# Fitting a nanobody to the helical face of an anti-sigma F factor antagonist

This site asks a binder to handle two kinds of chemistry at close quarters. Its mostly helical surface offers leucines and glycines that invite close hydrophobic contact, but mixed among them are serines, histidines and positively charged side chains that need polar partners or water. The target is an anti-sigma F factor antagonist from Bacillota, possibly one domain of the protein, and the binder is a nanobody (VHH).

Target sequence: MEIVMKRAGSTLLVRMAGELDHHAVSGLRDKIDSKITLDNLKNVIFNFGGVDFMDSSGLGMVLGRYKLVSAQGGKVLACSLRPRVQRVFDLSGLQAKIPVFLSEQEALKNV

Starting nanobody: QVQLQESGGGLVQPGGSLRLSCAASGTILSIILLGWYRQAPGKERELVASIFSNGGTLYAESVEGRFTISRDNVKNTLYLQMNSLKPEDTAMYYCRDFDDDSWGQGTQVTVSS

All structures here, and every gain, loss or tie, come from computation rather than measurement. Residues are numbered sequentially along each chain, not by an antibody scheme. Each mutant is made from the template, the best design up to that point, and compared with it.

In the starting model, the nanobody's CDR1 lies over the target's Leu63, CDR2 meets Leu91 and Ser92, and CDR3 reaches both Arg29 and Lys67. From the framework, Tyr37 and Glu44 hydrogen-bond to the target's Ser57 and His23, respectively.

## CDR2 beside Leu91

G56A adds a methyl group to a CDR2 glycine that only grazes the target's Leu91. The mutant ranks higher and becomes the template. Ala56 now rests against Leu91, while the binder's Phe52 gives up its own contact with that leucine. The methyl probably fills a small hydrophobic gap at little cost in space.

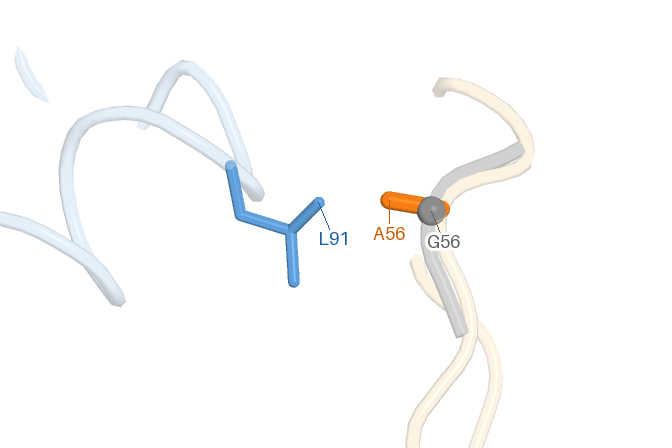
G56A beside the target's Leu91, with the old side chain in gray, the new one in orange and target residues in blue. The close-ups each come from a single predicted structure, whose polar contacts are dashed; the text follows the consensus of the predictions, so the two can differ.

## CDR3 and CDR1 along the Ser56 to Lys67 stretch

F98Y+D100K changes two CDR3 residues: Phe98, which lies against the target's Ser56, Ser57 and Gly60, and Asp100, which brushes Lys67. It ranks far lower, and the model cannot place it with confidence. The added hydroxyl may not fit so near the helix, or the new lysine may be repelled by Lys67; the two effects cannot be separated.

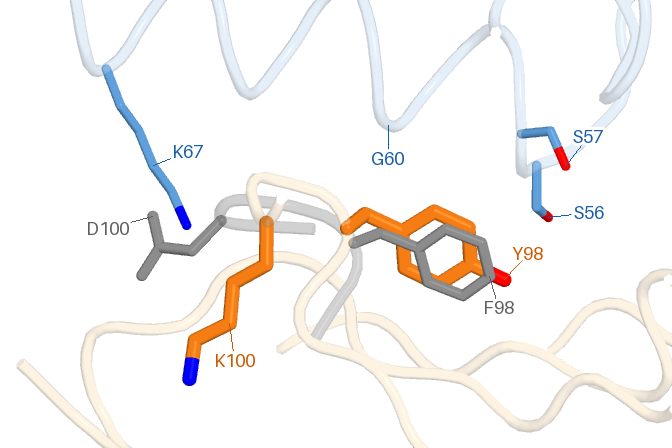
F98Y+D100K with the target's Ser56, Ser57, Gly60 and Lys67.

In CDR1, I32W enlarges an isoleucine that touches the target's Leu63, Tyr66 and Lys97. The result ranks far lower, with no dependable binding mode. The indole may be hard to accommodate in this template, though there are no new contacts to confirm that.

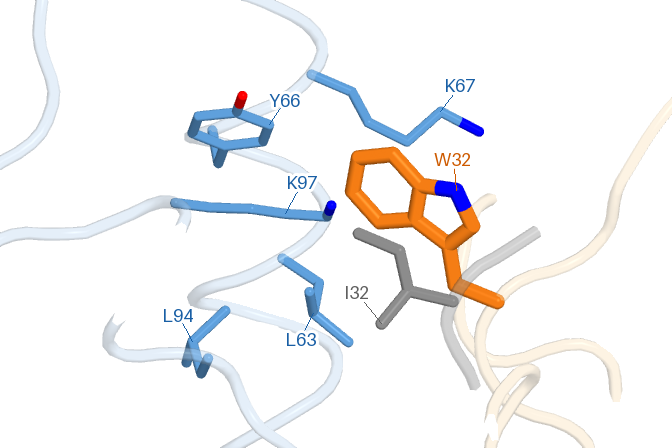
I32W among the target's Leu63, Tyr66, Lys67 and Lys97.

F98L+D101V removes the ring over the target's Ser56, Ser57 and Gly60, along with the salt bridge from Asp101 to the target's Arg29. The mutant ranks about level, so the template stays. Leu98 keeps the Ser56 contact and forms a backbone hydrogen bond to Arg29, and Val101 leans on that arginine. The binder's Tyr37, Leu47 and Asp99 gain contacts with His22, Asp55 and Gly60, respectively, while its Ser30 loses a backbone hydrogen bond to Lys67. Gains and losses seem to cancel, suggesting that neither the ring nor this salt bridge is indispensable.

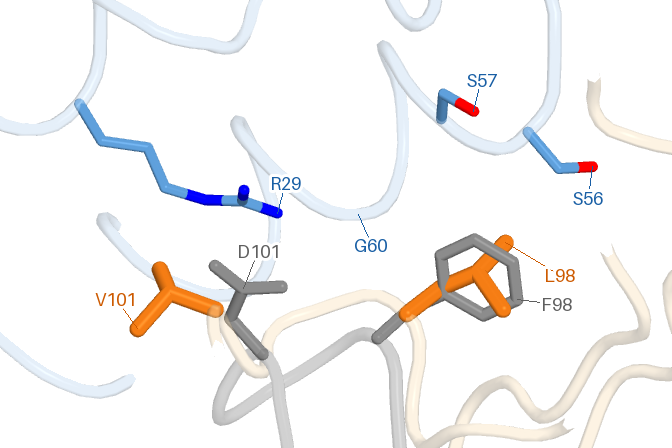
F98L+D101V with the target's Arg29, Ser56, Ser57 and Gly60.

L33I+N54Y alters Leu33, which sits on the target's Ser56, Leu59 and Leu63, and Asn54, which hydrogen-bonds to the backbone of Leu91 and Ser92. This pair ranks far lower and its placement is uncertain. Isoleucine branches closer to the main chain than leucine, and tyrosine cannot reproduce the short reach of an amide, so either could be responsible.

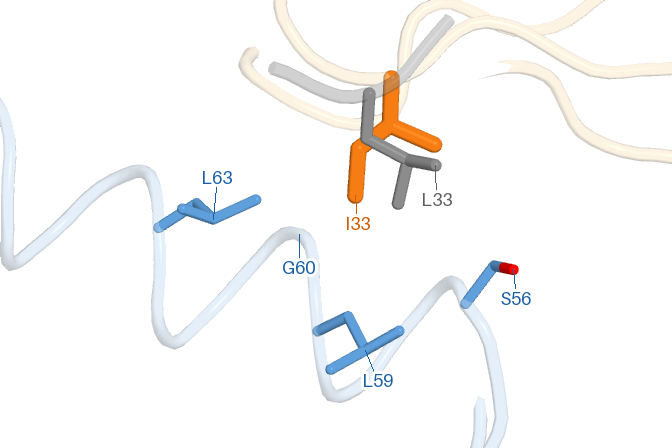
The L33I mutation with the target's Ser56, Leu59, Gly60 and Leu63.

F98E, made alone, puts a carboxylate where the phenyl ring covers the target's Ser56, Ser57 and Gly60. It ranks lower. Glu98 makes only glancing contact with those residues, so in this loop it appears to surrender the ring's packing without gaining a partner.

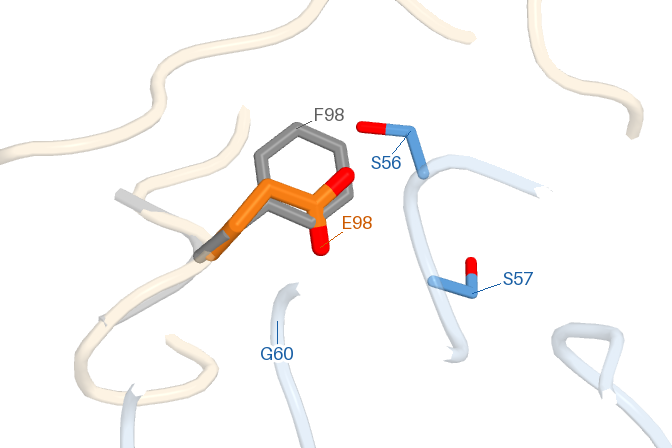
F98E over the target's Ser56, Ser57 and Gly60.

F98Y+D99L changes the same ring together with Asp99, which lies against the target's Lys67 and forms a salt bridge with it. The mutant falls far lower in rank, without a reliable docked structure. Loss of the charge pair is a plausible cause. Tyr98 is also suspect, since both mutants carrying it fare badly, but it is not tested alone.

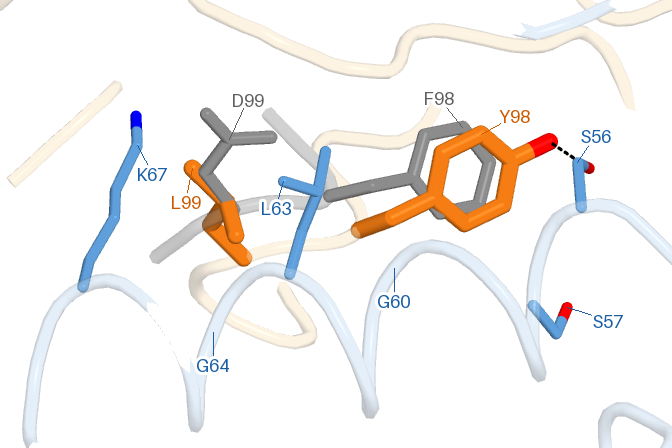
F98Y+D99L with the target's Ser56, Ser57, Gly60 and Lys67.

## CDR1 and CDR2 over Leu59, Leu63 and Leu91

I32T+A56D makes two nonpolar contacts polar: Ile32 against the target's Leu63, Tyr66 and Lys97, and Ala56 against Leu91. It ranks far lower, and no trustworthy complex emerges. Threonine offers less hydrophobic surface, and an aspartate pressed against leucine would shed water without finding a countercharge. Both may contribute.

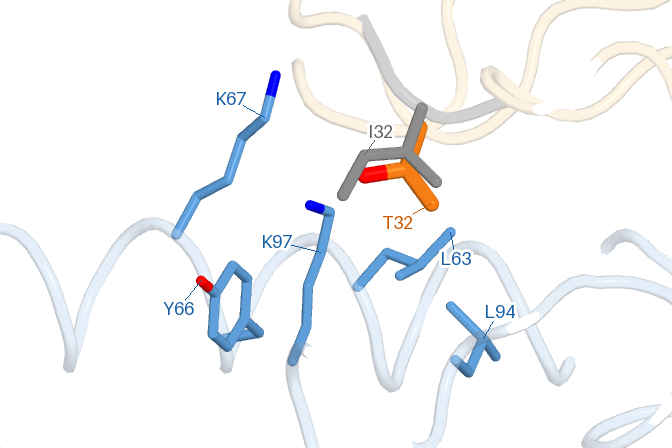
I32T near the target's Leu63, Tyr66 and Lys97, with the mutant laid onto the template's pose.

L33F+A56W brings aromatic rings to Leu33, on the target's Ser56, Leu59 and Leu63, and to Ala56, on Leu91. Ranking far lower, this mutant also lacks a settled orientation. Both residues are already in contact with the target, so one or both rings may simply be too large.

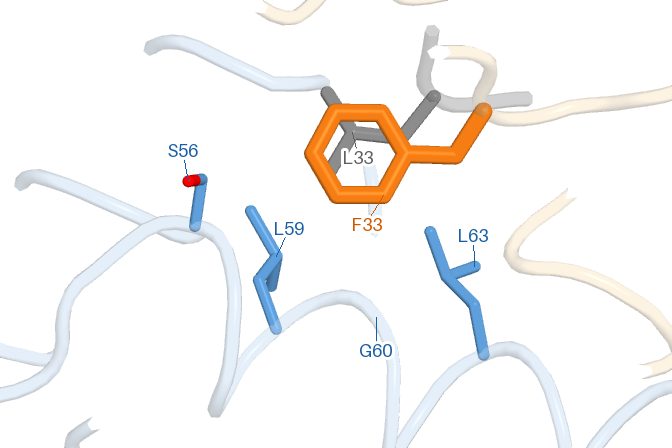
The L33F mutation with the target's Ser56, Leu59, Gly60 and Leu63.

N54G removes the side chain that hydrogen-bonds to the backbone of the target's Leu91 and Ser92. This single mutation ranks far lower and leaves the docking unresolved. The asparagine probably helps hold CDR2 in register, and glycine may loosen the loop as well. That reading also fits the earlier Tyr54 mutant.

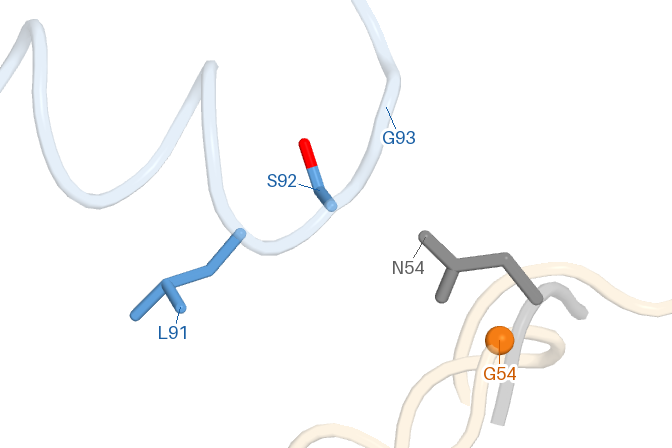
N54G beside the target's Leu91, Ser92 and Gly93.

F52R+D99L replaces Phe52, which contacts the target's Leu59 and Ser92, and Asp99, the partner of Lys67. It ranks far lower, with no convincing arrangement of the two chains. Arginine would bring charge into a largely hydrophobic patch while the salt bridge is lost elsewhere, and the blame cannot be divided.

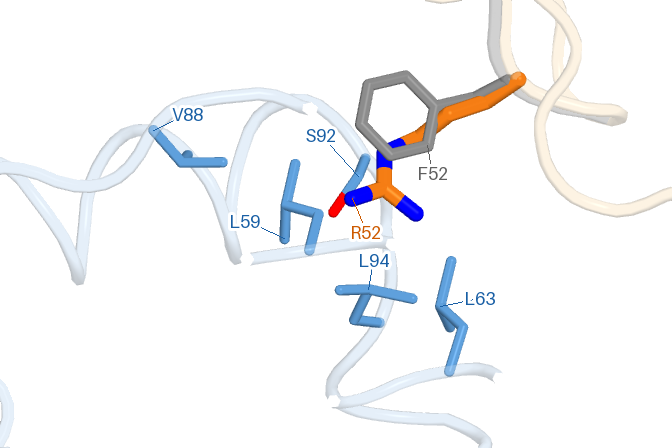
F52R near the target's Leu59, Leu63, Val88 and Ser92, with the mutant laid onto the template's pose.

A56I+L58I changes two CDR2 residues that both touch the target's Leu91. Their replacement ranks far lower, and the model finds no firm placement. Both positions remain hydrophobic, which points to shape: a β-branched side chain may crowd Leu91 or disturb the CDR2 hairpin.

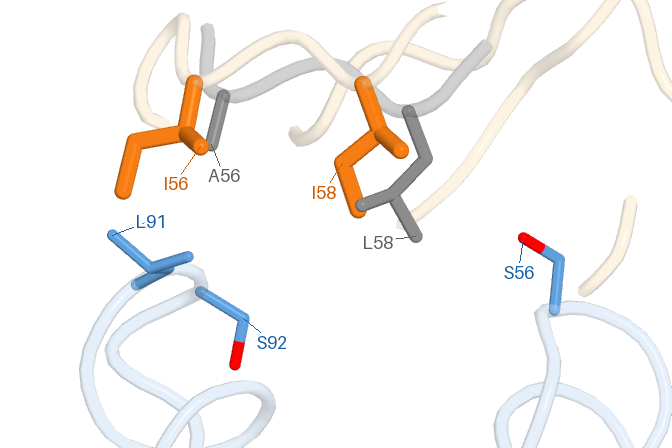
A56I+L58I with the target's Ser56, Leu91 and Ser92.

F52L+A56V shrinks the residue on the target's Leu59 and Ser92 and enlarges the one on Leu91. This mutant ranks far lower, its binding mode in doubt. Leucine may leave a gap, or valine may take more room than is available.

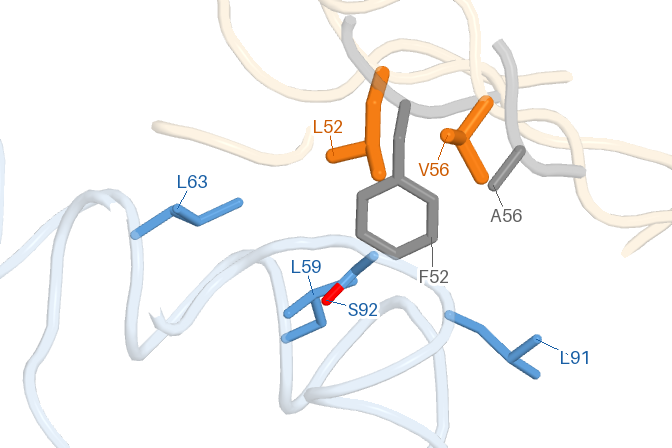
F52L+A56V with the target's Leu59, Leu63, Leu91 and Ser92.

F52L alone tests the ring against the target's Leu59 and Ser92 while keeping Ala56. It too ranks far lower and cannot be docked reliably. This mutation is enough to account for the previous result, which therefore says little about Val56. The broad, flat face of phenylalanine seems to matter, beyond hydrophobicity alone.

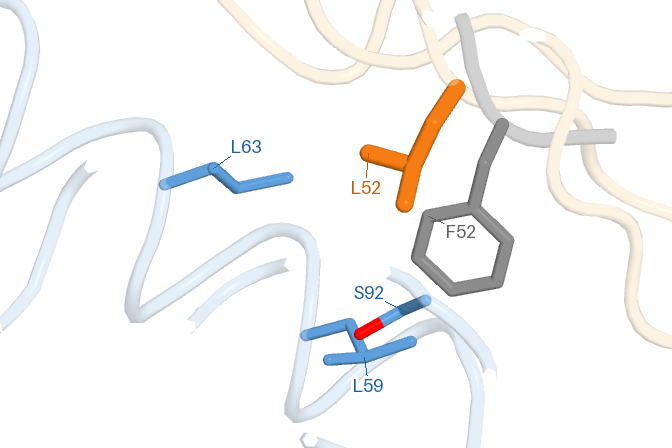
F52L with the target's Leu59, Leu63 and Ser92.

S50D+L58I changes Ser50, which hydrogen-bonds to the target's Ser56, and Leu58, which touches Leu91. The pair ranks far lower, with no well-defined complex. A carboxylate may be poorly tolerated where a small hydroxyl sits, but Ile58 appears in an earlier low-ranking mutant too and could be the cause.

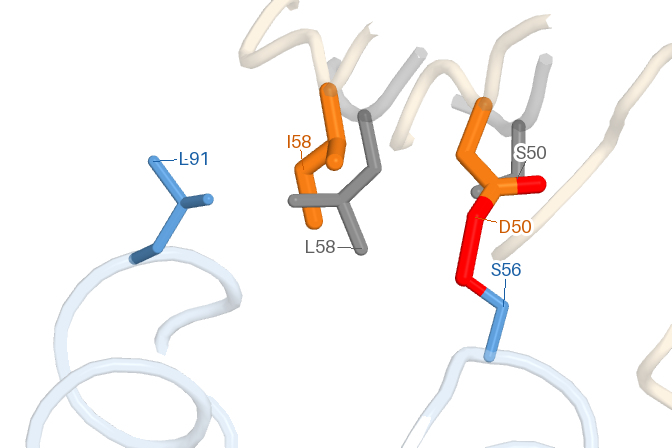
S50D+L58I with the target's Ser56 and Leu91.

## CDR3 between Arg29 and Lys67

F98E+D99P replaces both the ring on the target's Ser56, Ser57 and Gly60 and the aspartate paired with Lys67. The mutant ranks higher and is the new template, carrying Ala56, Glu98 and Pro99.

Both new residues form backbone hydrogen bonds to the target's Arg29, Pro99 rests on Leu63, and the binder's Asp100 takes over the salt bridge to Lys67. In the framework, Tyr37 trades its hydrogen bond to Ser57 for contact with His22, and Leu47 meets Asp55. The binder's Ser30 loses its backbone bond to Lys67. Since F98E alone ranks lower, proline makes the difference in this pairing, probably by holding the loop in a different shape. Whether it would help without Glu98 is untested.

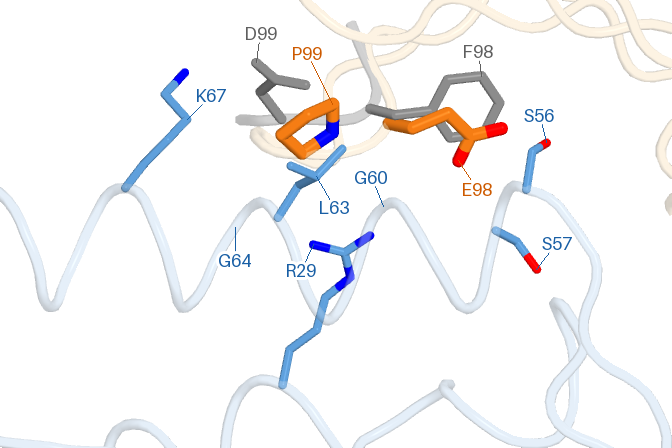
F98E+D99P with the target's Arg29, Ser56, Gly60, Leu63 and Lys67.

## CDR1 and CDR3 around Leu63

L33Y puts a phenol in place of the leucine seated on the target's Ser56, Leu59 and Leu63. It ranks far lower, and the predicted complex is unreliable. With the earlier Ile33 and Phe33 mutants, each of which carries a second mutation, this suggests a space closely fitted to leucine's shape.

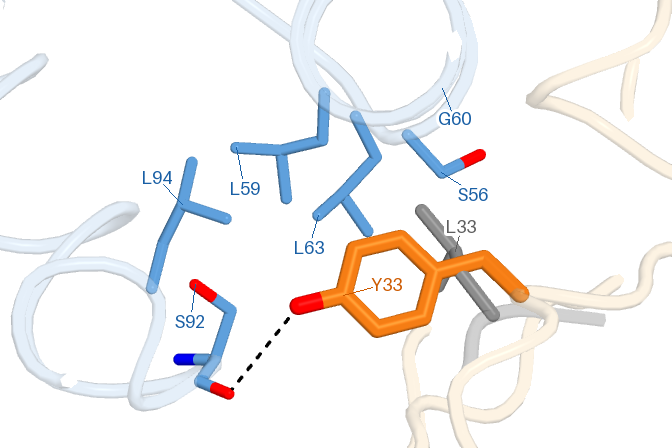
L33Y with the target's Ser56, Leu59, Gly60 and Leu63.

L29A+I32W trims the binder's Leu29, which has no persistent target contact, and enlarges Ile32, which in this template touches the target's Leu63 and Lys97. It ranks higher, and both mutations are carried forward. Trp32 keeps those contacts and extends to Tyr66 and Lys67, while Ala29 still makes no lasting contact.

The indole probably gains by covering leucine, tyrosine and the aliphatic stems of the lysines. Yet I32W alone ranks far lower on the earlier template, so its value depends on context. Ala29 may give CDR1 room to adjust, or the altered CDR3 may make space; the contacts do not say which.

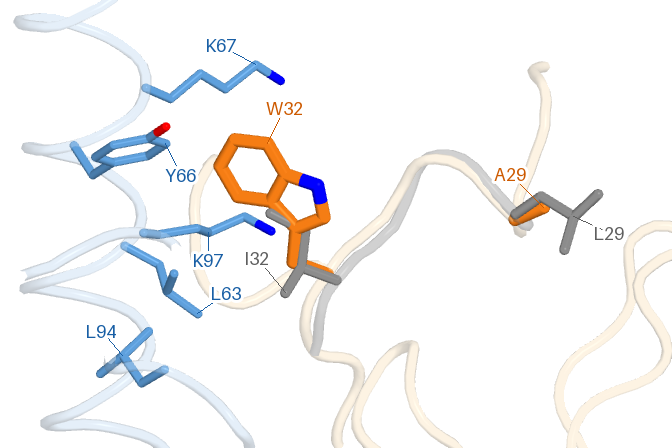
L29A+I32W with the target's Leu63, Tyr66, Lys67 and Lys97.

W32I+P99E returns isoleucine to the position spanning the target's Leu63, Tyr66, Lys67 and Lys97, and replaces the proline on Leu63. The mutant ranks far lower. Ile32 reaches only Leu63 and Lys97. Glu99 lies along Leu63, Gly64 and Lys67 and forms a salt bridge with that lysine, but the binder's Asp100 loses its own, and Asp101 comes close to the like-charged Asp30 of the target. The salt bridge has merely moved, apparently without repaying the lost indole surface and loop rigidity, although neither mutation is isolated.

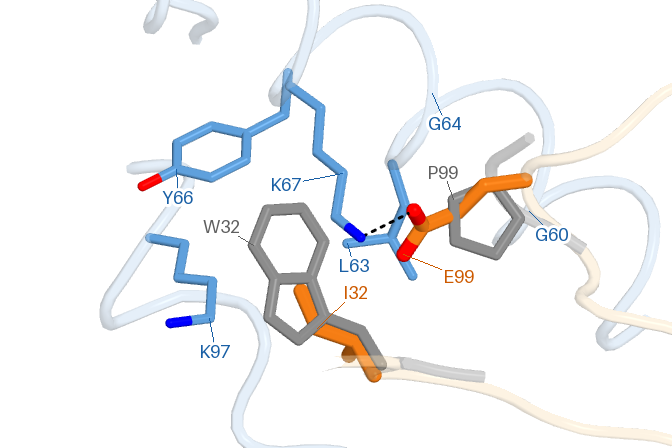
W32I+P99E with the target's Leu63, Gly64, Tyr66, Lys67 and Lys97.

## What this target wants

The best design overall is L29A+I32W+G56A+F98E+D99P. It ranks far higher than the starting nanobody, and its interface is predicted with confidence.

Final sequence: QVQLQESGGGLVQPGGSLRLSCAASGTIASIWLLGWYRQAPGKERELVASIFSNGATLYAESVEGRFTISRDNVKNTLYLQMNSLKPEDTAMYYCRDEPDDSWGQGTQVTVSS

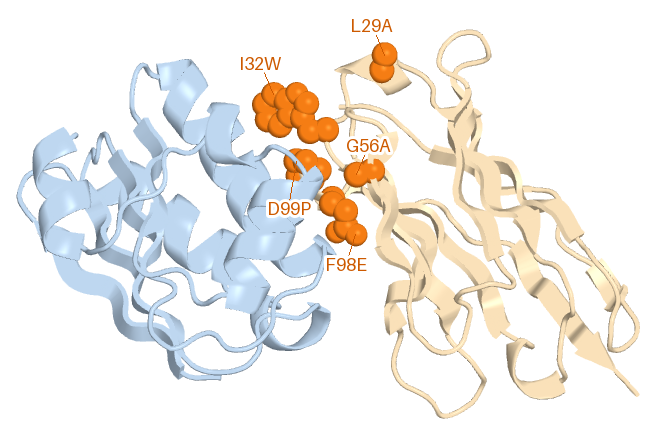
The whole final complex, with the target in pale blue, the binder in pale orange and side chains that differ from the start as orange spheres.

The predictions favor a closely fitted hydrophobic center. The binder's Leu33 and Phe52 cover the target's Leu59, with Leu33 also reaching Leu63, and single substitutions at either position rank far lower. Against Leu91, they favor a small alanine at binder position 56, alongside Leu58. Tryptophan at 32 suits the surface from Leu63 to Lys97, but is favored only in the design that also has Ala29, Glu98 and Pro99.

Around that center, the models favor short polar side chains: Asn54 for the backbone of the target's Leu91 and Ser92 and, on weaker evidence, Ser50 for the target's Ser56. In CDR3 they favor Glu98 and Pro99 as a pair, with a backbone hydrogen bond to Arg29 and Asp100 neutralizing Lys67. The framework completes the modelled interface, with Tyr37 and Trp103 on His22, Glu44 on His23 and Leu47 on Asp55 and Ser56. These framework positions are untested, as is Arg96, which remains near the target's like-charged Arg29.

The predictions argue against enlarging Leu33, shrinking Phe52 or removing the Asn54 amide. Less directly, because the evidence comes from paired mutations, they also disfavor charge against the target's leucines, bulky or β-branched replacements beside Leu91, and leaving Lys67 without an acidic partner.